The starting design was an 88-residue minibinder against an ADP-ribosylglycohydrolase family protein from Marinobacter.

Target sequence: MQTYASYASRVRNSLVGGLVTIAPLVFSERLRGTSIPDLQALCREHLALTHPDEGLMQVCDRYVTLLCGLMEGRGEDGIKALLEDAAKGARGLDVAALLKRNLPDNQVVGRMYSPACYISDSWPVVLYLAYKYRNDPWLALRVNTNLGGDNVHRGMVLGALLGLTSDNLANQWFDQLVKHEDIDREIAALIDSANV

Starting design: DRDRRRRRRRRDRDDDGGGGMEHISQLLNLFARNVQIYLEELMEDFEDEDEEDDDEEEFILLERLSMLVAAVWRAMAREFRRKIRRRR

Here is the predicted structure of the unmutated complex.
Amino acid sequence: MQTYASYASRVRNSLVGGLVTIAPLVFSERLRGTSIPDLQALCREHLALTHPDEGLMQVCDRYVTLLCGLMEGRGEDGIKALLEDAAKGARGLDVAALLKRNLPDNQVVGRMYSPACYISDSWPVVLYLAYKYRNDPWLALRVNTNLGGDNVHRGMVLGALLGLTSDNLANQWFDQLVKHEDIDREIAALIDSANV
Amino acid sequence: DRDRRRRRRRRDRDDDGGGGMEHISQLLNLFARNVQIYLEELMEDFEDEDEEDDDEEEFILLERLSMLVAAVWRAMAREFRRKIRRRR
């Protein structure tokens, strides 16, 4: 049986888990007007405290750029272009060409990319799922979960992207969380702390 | 009215941009709390003698936990997107 402290330690040891805190930091700082280069530097500084890994730092820069671009409100073609550009930076992933091959998700994840927590595979998997399922966030999250591996941390990174790409506002799972009202209050407080 | 001025000064210092990290930390603590509760619930369910049901129930609980955890980050992203787009 895992304890609370043991779980928190495992989150800090996951490379894709290092990106979990980046999304809320990006969101709040962009509301404050922080530029992308300054935000990338801030996020690297934060990440270095727990995950001093050069590969993860480069992915962090790309994650920041992608989040900021998606926050600005793009049409469908703009969202596709942002995700395609981000994927090219993930080991040359041509996500549009990959989708034309019409491969099952479990062939892409499991044979082409590992579902484990290594950032060199987790980042392309996140981008693939976000691109393919950009308009169906619940299917994307279910597919991500069923692919296994480090699906919890991968899912948090993916979830942040899907909140920006999809107009689907349904959130039927949220009310099942323990202390969901406290979670709502902390999200609202984070927004207010951006002093806008 | 000295007490009001002291409370206002502390509040002004706490309104700095660094205050956002407290809320991020609290969100992570609440996520970790949810994970712990579901793991404890999973262990209690597996104390039954029927081993076949244990494997199926474990998969269902892990899927539910993964979906719920991901839903929080999605909800947060949507609220910030709405805030940003309203300012435009």

The binder lay against a largely helical surface. Its helix 3 made most of the contacts, running from target T145 past W173 and F27 to L31, while helix 2 touched target P24, L25 and E186. All structures and substitution effects described here were computed, not measured.

The first mutant was W73F, in helix 3. The tryptophan had packed against target V20, P24 and M156 and hydrogen-bonded to the V20 backbone. The takeaway was that predicted binding improved. The pose shifted, and F73 settled against target V20, A23, A160 and L164. The smaller, wholly nonpolar ring probably suited this hydrophobic site well enough to offset the lost hydrogen bond. W73F was carried forward as the current lead.

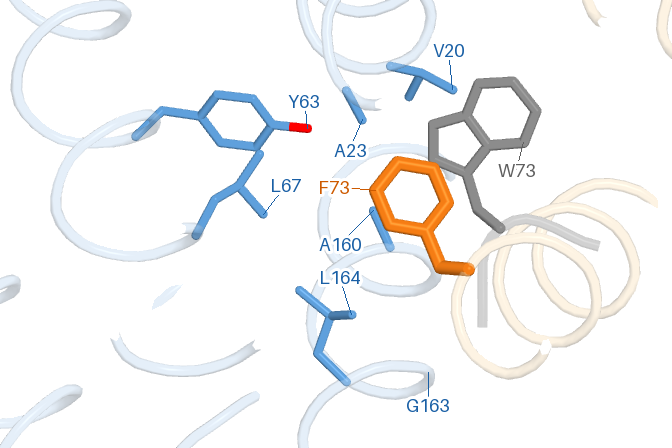
W73F near target V20, A23, A160 and L164, with the old side chain gray, the new one orange and target residues blue. Each close-up shows one of several predicted models, with close polar atoms joined by dashes; the discussion ignores those that don't recur across predictions.

M67F/R87E changed two helix 3 residues. M67 had rested on target W138, L141 and W173, and R87 had hydrogen-bonded to the backbone of target L31. In silico, affinity declined relative to the current lead. F67 kept the same partners, whereas E87 only grazed target N195. Glutamate cannot donate the hydrogen bond that arginine did, a plausible cost, though the rigid ring at 67 may also have contributed.

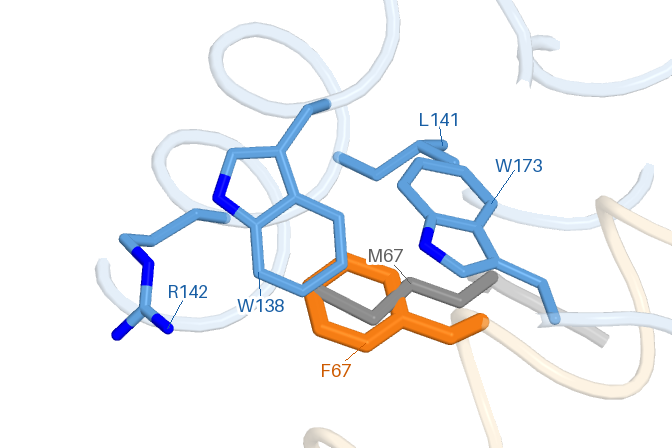
M67F beside target W138, L141, R142 and W173.

In M76D/R87P, the methionine being replaced had packed against target P24, F27 and I187, and R87 again gave up its bond to target L31. The resulting mutant was predicted to bind far more loosely than the current lead. It could not be placed reliably on the target. Burying aspartate among nonpolar side chains would be costly, and proline could disturb the end of helix 3, so either might have been responsible.

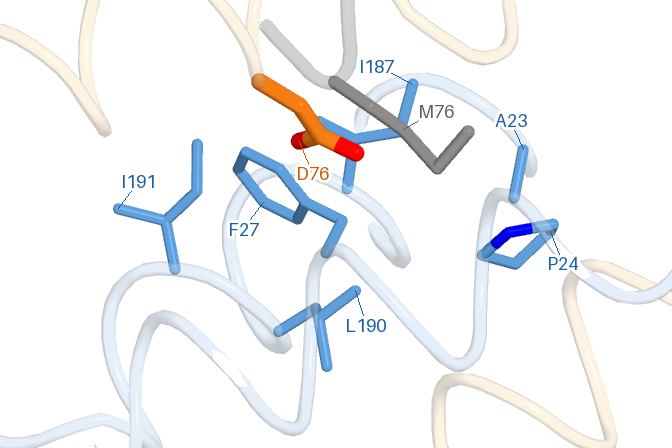
M76D with target P24, F27 and I187.

A70K/A71V enlarged two neighboring alanines in helix 3. A70 had sat against target G159, and A71 against target W173 and F174. Predicted binding worsened sharply, and no dependable bound arrangement emerged. A helix lying against a target glycine probably leaves little room for lysine, and the branched valine is also less favorable in a helix than alanine.

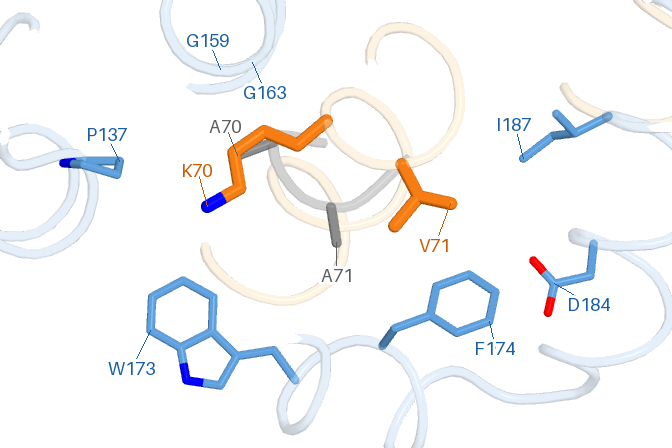
A70K/A71V near target G159, W173 and F174.

L27A shortened a helix 2 leucine that had contacted target P24, I183, E186 and I187. Here the takeaway was a large deterioration in predicted binding. A27 barely reached target L190, the pose moved, and binder H23 lost both its hydrogen bond to target E186 and its packing on A189 and L190. This single substitution suggested that the leucine's bulk anchored helix 2.

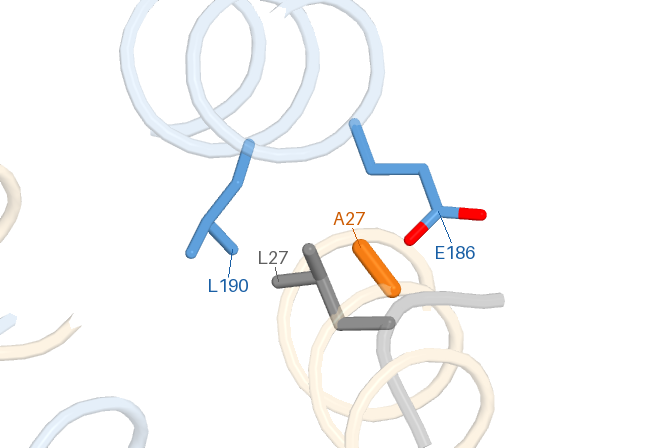
L27A near target E186 and L190, with the old binder laid onto the new pose.

F31Y/F73R altered both interface helices. F31, in helix 2, had only brushed target M156, while F73 had been lodged among target V20, A23, A160 and L164. Computed affinity fell far below that of the current lead, and the binder found no convincing placement. Arginine would bring a charge into a site that had accepted two uncharged aromatics. That seemed the likelier cause, although the tyrosine was not tested alone.

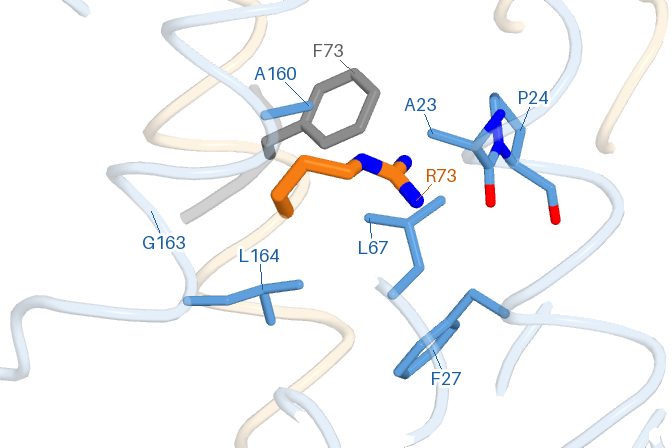
F73R among target A23, A160 and L164.

The next mutant, A70S/E79V, replaced the alanine against target G159 and a helix 3 glutamate that had leaned on target I187. It was modelled as a looser binder than the current lead. S70 touched target L141 and hydrogen-bonded to the G155 backbone, and V79 met target I191. The pose shifted, however, separating binder F59 from target T145 and binder L62 from target V152. The new bond apparently did not make up for the rearrangement.

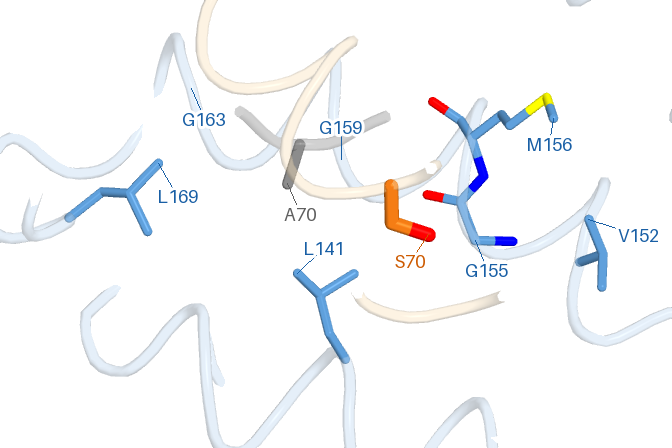
A70S near target L141, G155 and G159.

L42S changed a helix 2 leucine that had made no consistent contact with the target. Predicted binding held. The serine made none either, and although binder M67 lost its contact with target L141, position 42 seemed to matter little to the interface. The current lead remained W73F.

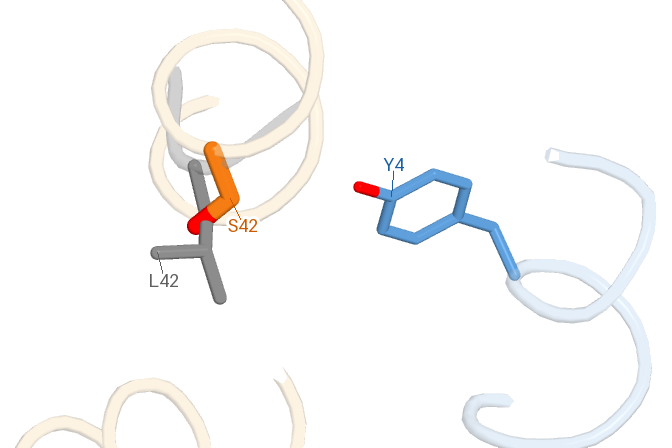
L42S shown with target Y4.

E63R/R74N changed two charged residues in helix 3. E63 had formed a salt bridge with target R142. R74 had packed on target G163 and L169 and hydrogen-bonded to N171 and the D167 backbone. The takeaway was weaker predicted binding. In a shifted pose, R63 lay against target T145, and N74 contacted only target G159, bonding to its backbone. The broken salt bridge and the shorter reach at 74 were both plausible costs.

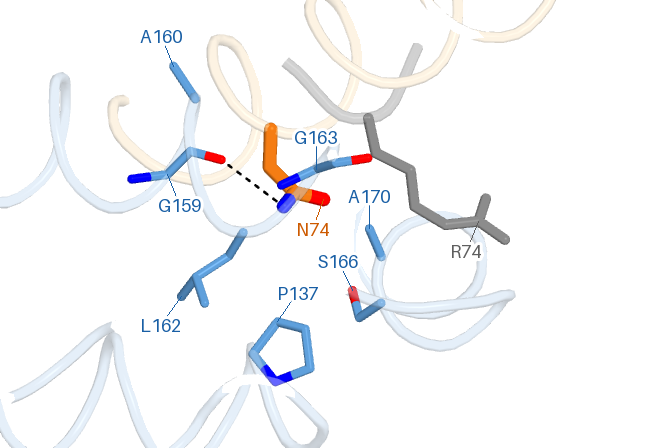
R74N near target G159, L162 and G163.

In L68V/A70D, the original helix 3 residues had touched target L177 and G159, respectively. In silico, affinity dropped relative to the current lead. V68 still reached target L177, D70 lay against the nonpolar target L141, and the pose shifted, again detaching binder F59 and L62. Lysine, serine and aspartate at 70 had all accompanied poorer predictions. This suggested a preference for a small nonpolar residue, though each had come with a second substitution.

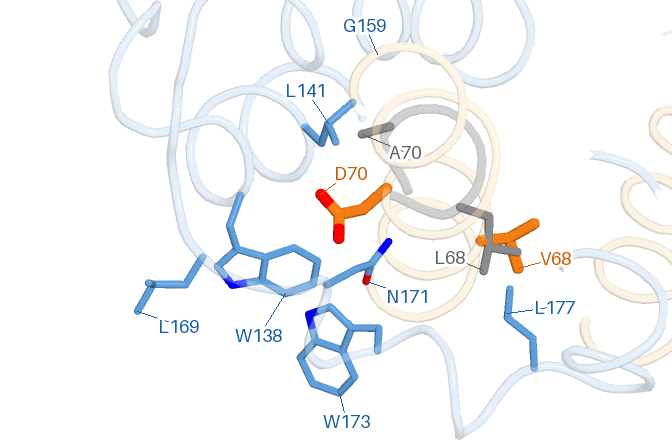
L68V/A70D with target L141, G159 and L177.

R74F/M76L replaced the arginine that had hydrogen-bonded to target D167 and N171, along with the methionine on target P24, F27 and I187. This mutant was predicted to bind more tightly than the current lead. F74 packed against target P137, W138, L162, G163 and N171, and L76 kept the methionine's partners. As the pose shifted, binder S66 gained a hydrogen bond to target T145, while binder E63 left target R142. Nonpolar packing at 74 may have outweighed the lost polar bonds, and leucine, unlike aspartate, preserved the hydrophobic character of 76. Both substitutions joined W73F in the current lead.

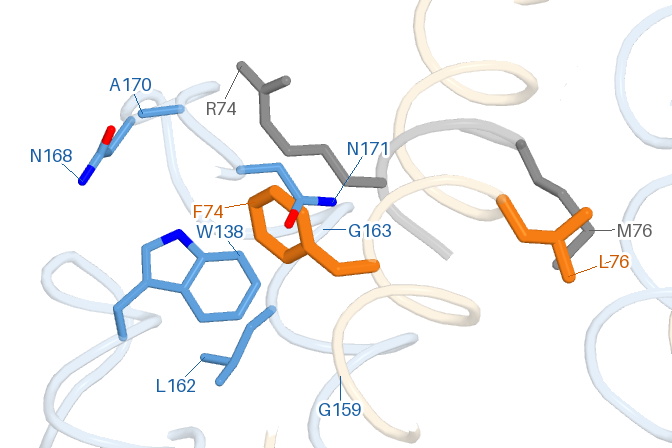
R74F/M76L with target W138, L162, G163 and N171.

F31V/S66N was made on that background. F31 had by then come to rest on target Y7, and S66, in helix 3, had hydrogen-bonded to target T145 and touched V152. Predicted binding improved. V31 packed against target M156, and N66 hydrogen-bonded to both target T145 and N151. Binder Y38 also gained a bond to the target Q176 backbone, and binder E63 returned to target R142. The amide's longer reach and a better fit for the smaller residue at 31 may each have helped. The pair was carried into the current lead.

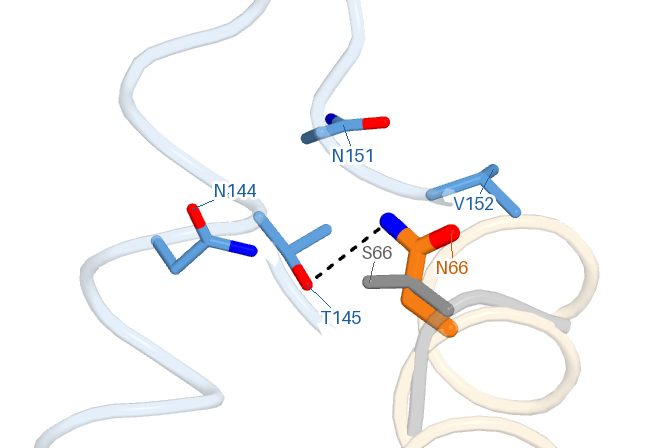
S66N beside target T145, N151 and V152.

A71W/F74H changed two residues that shared target W138. A71 had also touched target W173 and bonded through its backbone to N171, while F74 had covered target P137, L162, G163 and N171. The takeaway was a steep loss of predicted binding. W71 kept the packing partners but not the backbone bond. H74 lost target W138 and N171 and bonded to the G163 backbone. Crowding at 71, where valine had also been part of a much poorer mutant, or a more polar ring at 74 could explain the drop.

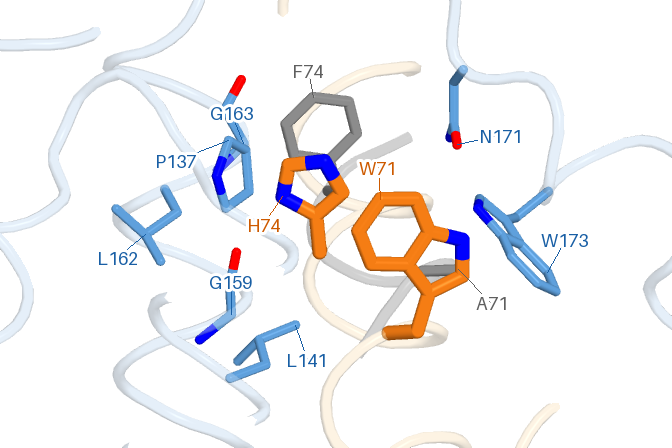
A71W/F74H near target P137, L162, G163 and W173.

L68M/R81K made two conservative changes in helix 3. L68 had packed against target W173, Q176 and L177. R81 had bonded to the backbone of target L164 and S166 and formed a salt bridge with D167. Computed affinity declined relative to the current lead. M68 kept the same neighbors, and K81 kept the backbone bonds and added one to target G163, but the salt bridge was gone. Arginine's broader charged group may be needed to engage backbone and D167 together, though a cost from methionine could not be excluded.

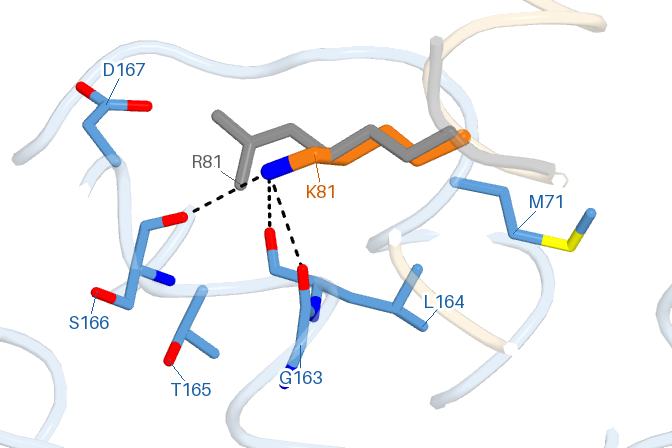
R81K near target G163, L164, S166 and D167.

D54T/I84Y involved two distant positions in helix 3. D54 had had no stable partner on the target, and I84 had touched target L31 and M71. The mutant was modelled as about as tight a binder as the current lead. T54 stayed clear of the target, while Y84 added contacts with target R30 and E72. The wider footprint brought no evident gain, perhaps because it lay at the rim, and the pair was not kept.

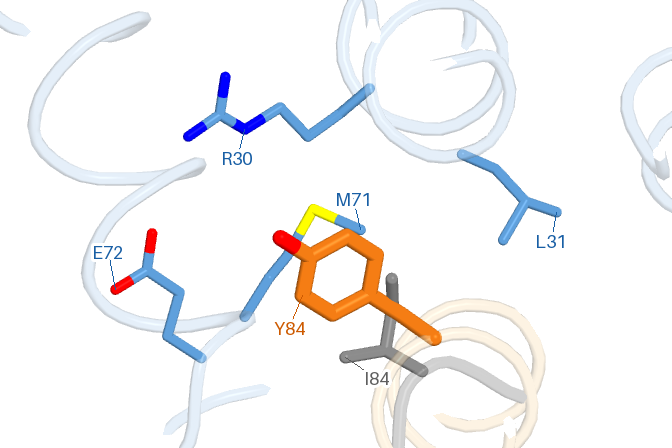
I84Y beside target R30, L31, M71 and E72.

G20A added a methyl group to a helix 2 glycine that had skimmed target L190 and S193. Predicted binding was essentially unchanged. A20 made only glancing contact with those residues and with target S28 and R32, probably too little to matter, and was not carried forward.

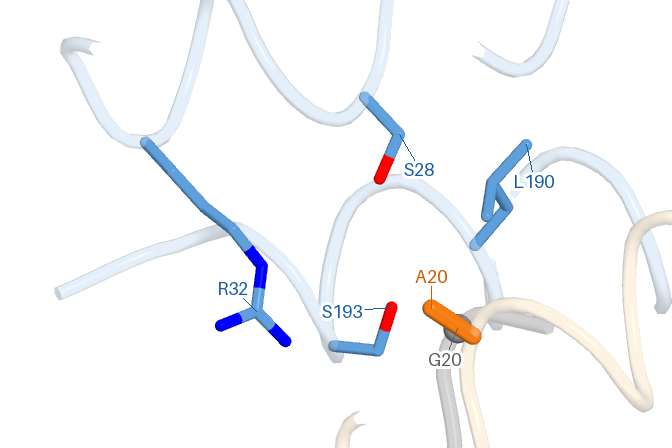
G20A near target S28, R32, L190 and S193.

The best design overall was F31V/S66N/W73F/R74F/M76L. It was predicted to bind far better than the starting design, with a confidently modelled interface.

Final design: DRDRRRRRRRRDRDDDGGGGMEHISQLLNLVARNVQIYLEELMEDFEDEDEEDDDEEEFILLERLNMLVAAVFFALAREFRRKIRRRR

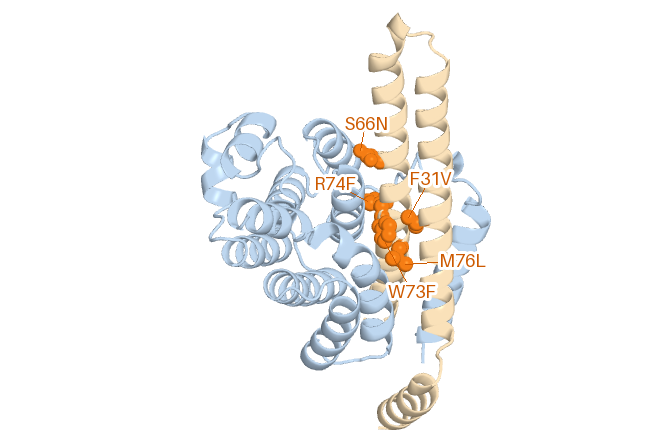
The final complex, with the target pale blue, the binder pale orange and side chains that differ from the start as orange spheres.

Overall, the predictions favored a hydrophobic core on helix 3, braced by helix 2. Single substitutions gave the clearest evidence: phenylalanine over tryptophan at binder 73, facing target V20 and A160, and leucine over alanine at binder 27, beside target I187. Paired substitutions pointed less directly to phenylalanine at binder 74 against target P137, W138 and L162, leucine at 76 against target P24 and F27, and valine at 31 against target M156. They also supported keeping alanine at binder 70 and 71 and leucine at 68.

Around that core, the favored design placed polar side chains against specific partners: binder N66 with target T145 and N151, binder E63 with target R142, binder R81 with target D167, and binder R87 with the target L31 backbone. The substitutions tried at binder 20, 42, 54 and 84 made little difference. The predictions argued for avoiding charge at binder 70, 73 and 76, extra bulk at 70 and 71, shorter polar residues at 74, and any trimming of the leucine at 27 down to alanine.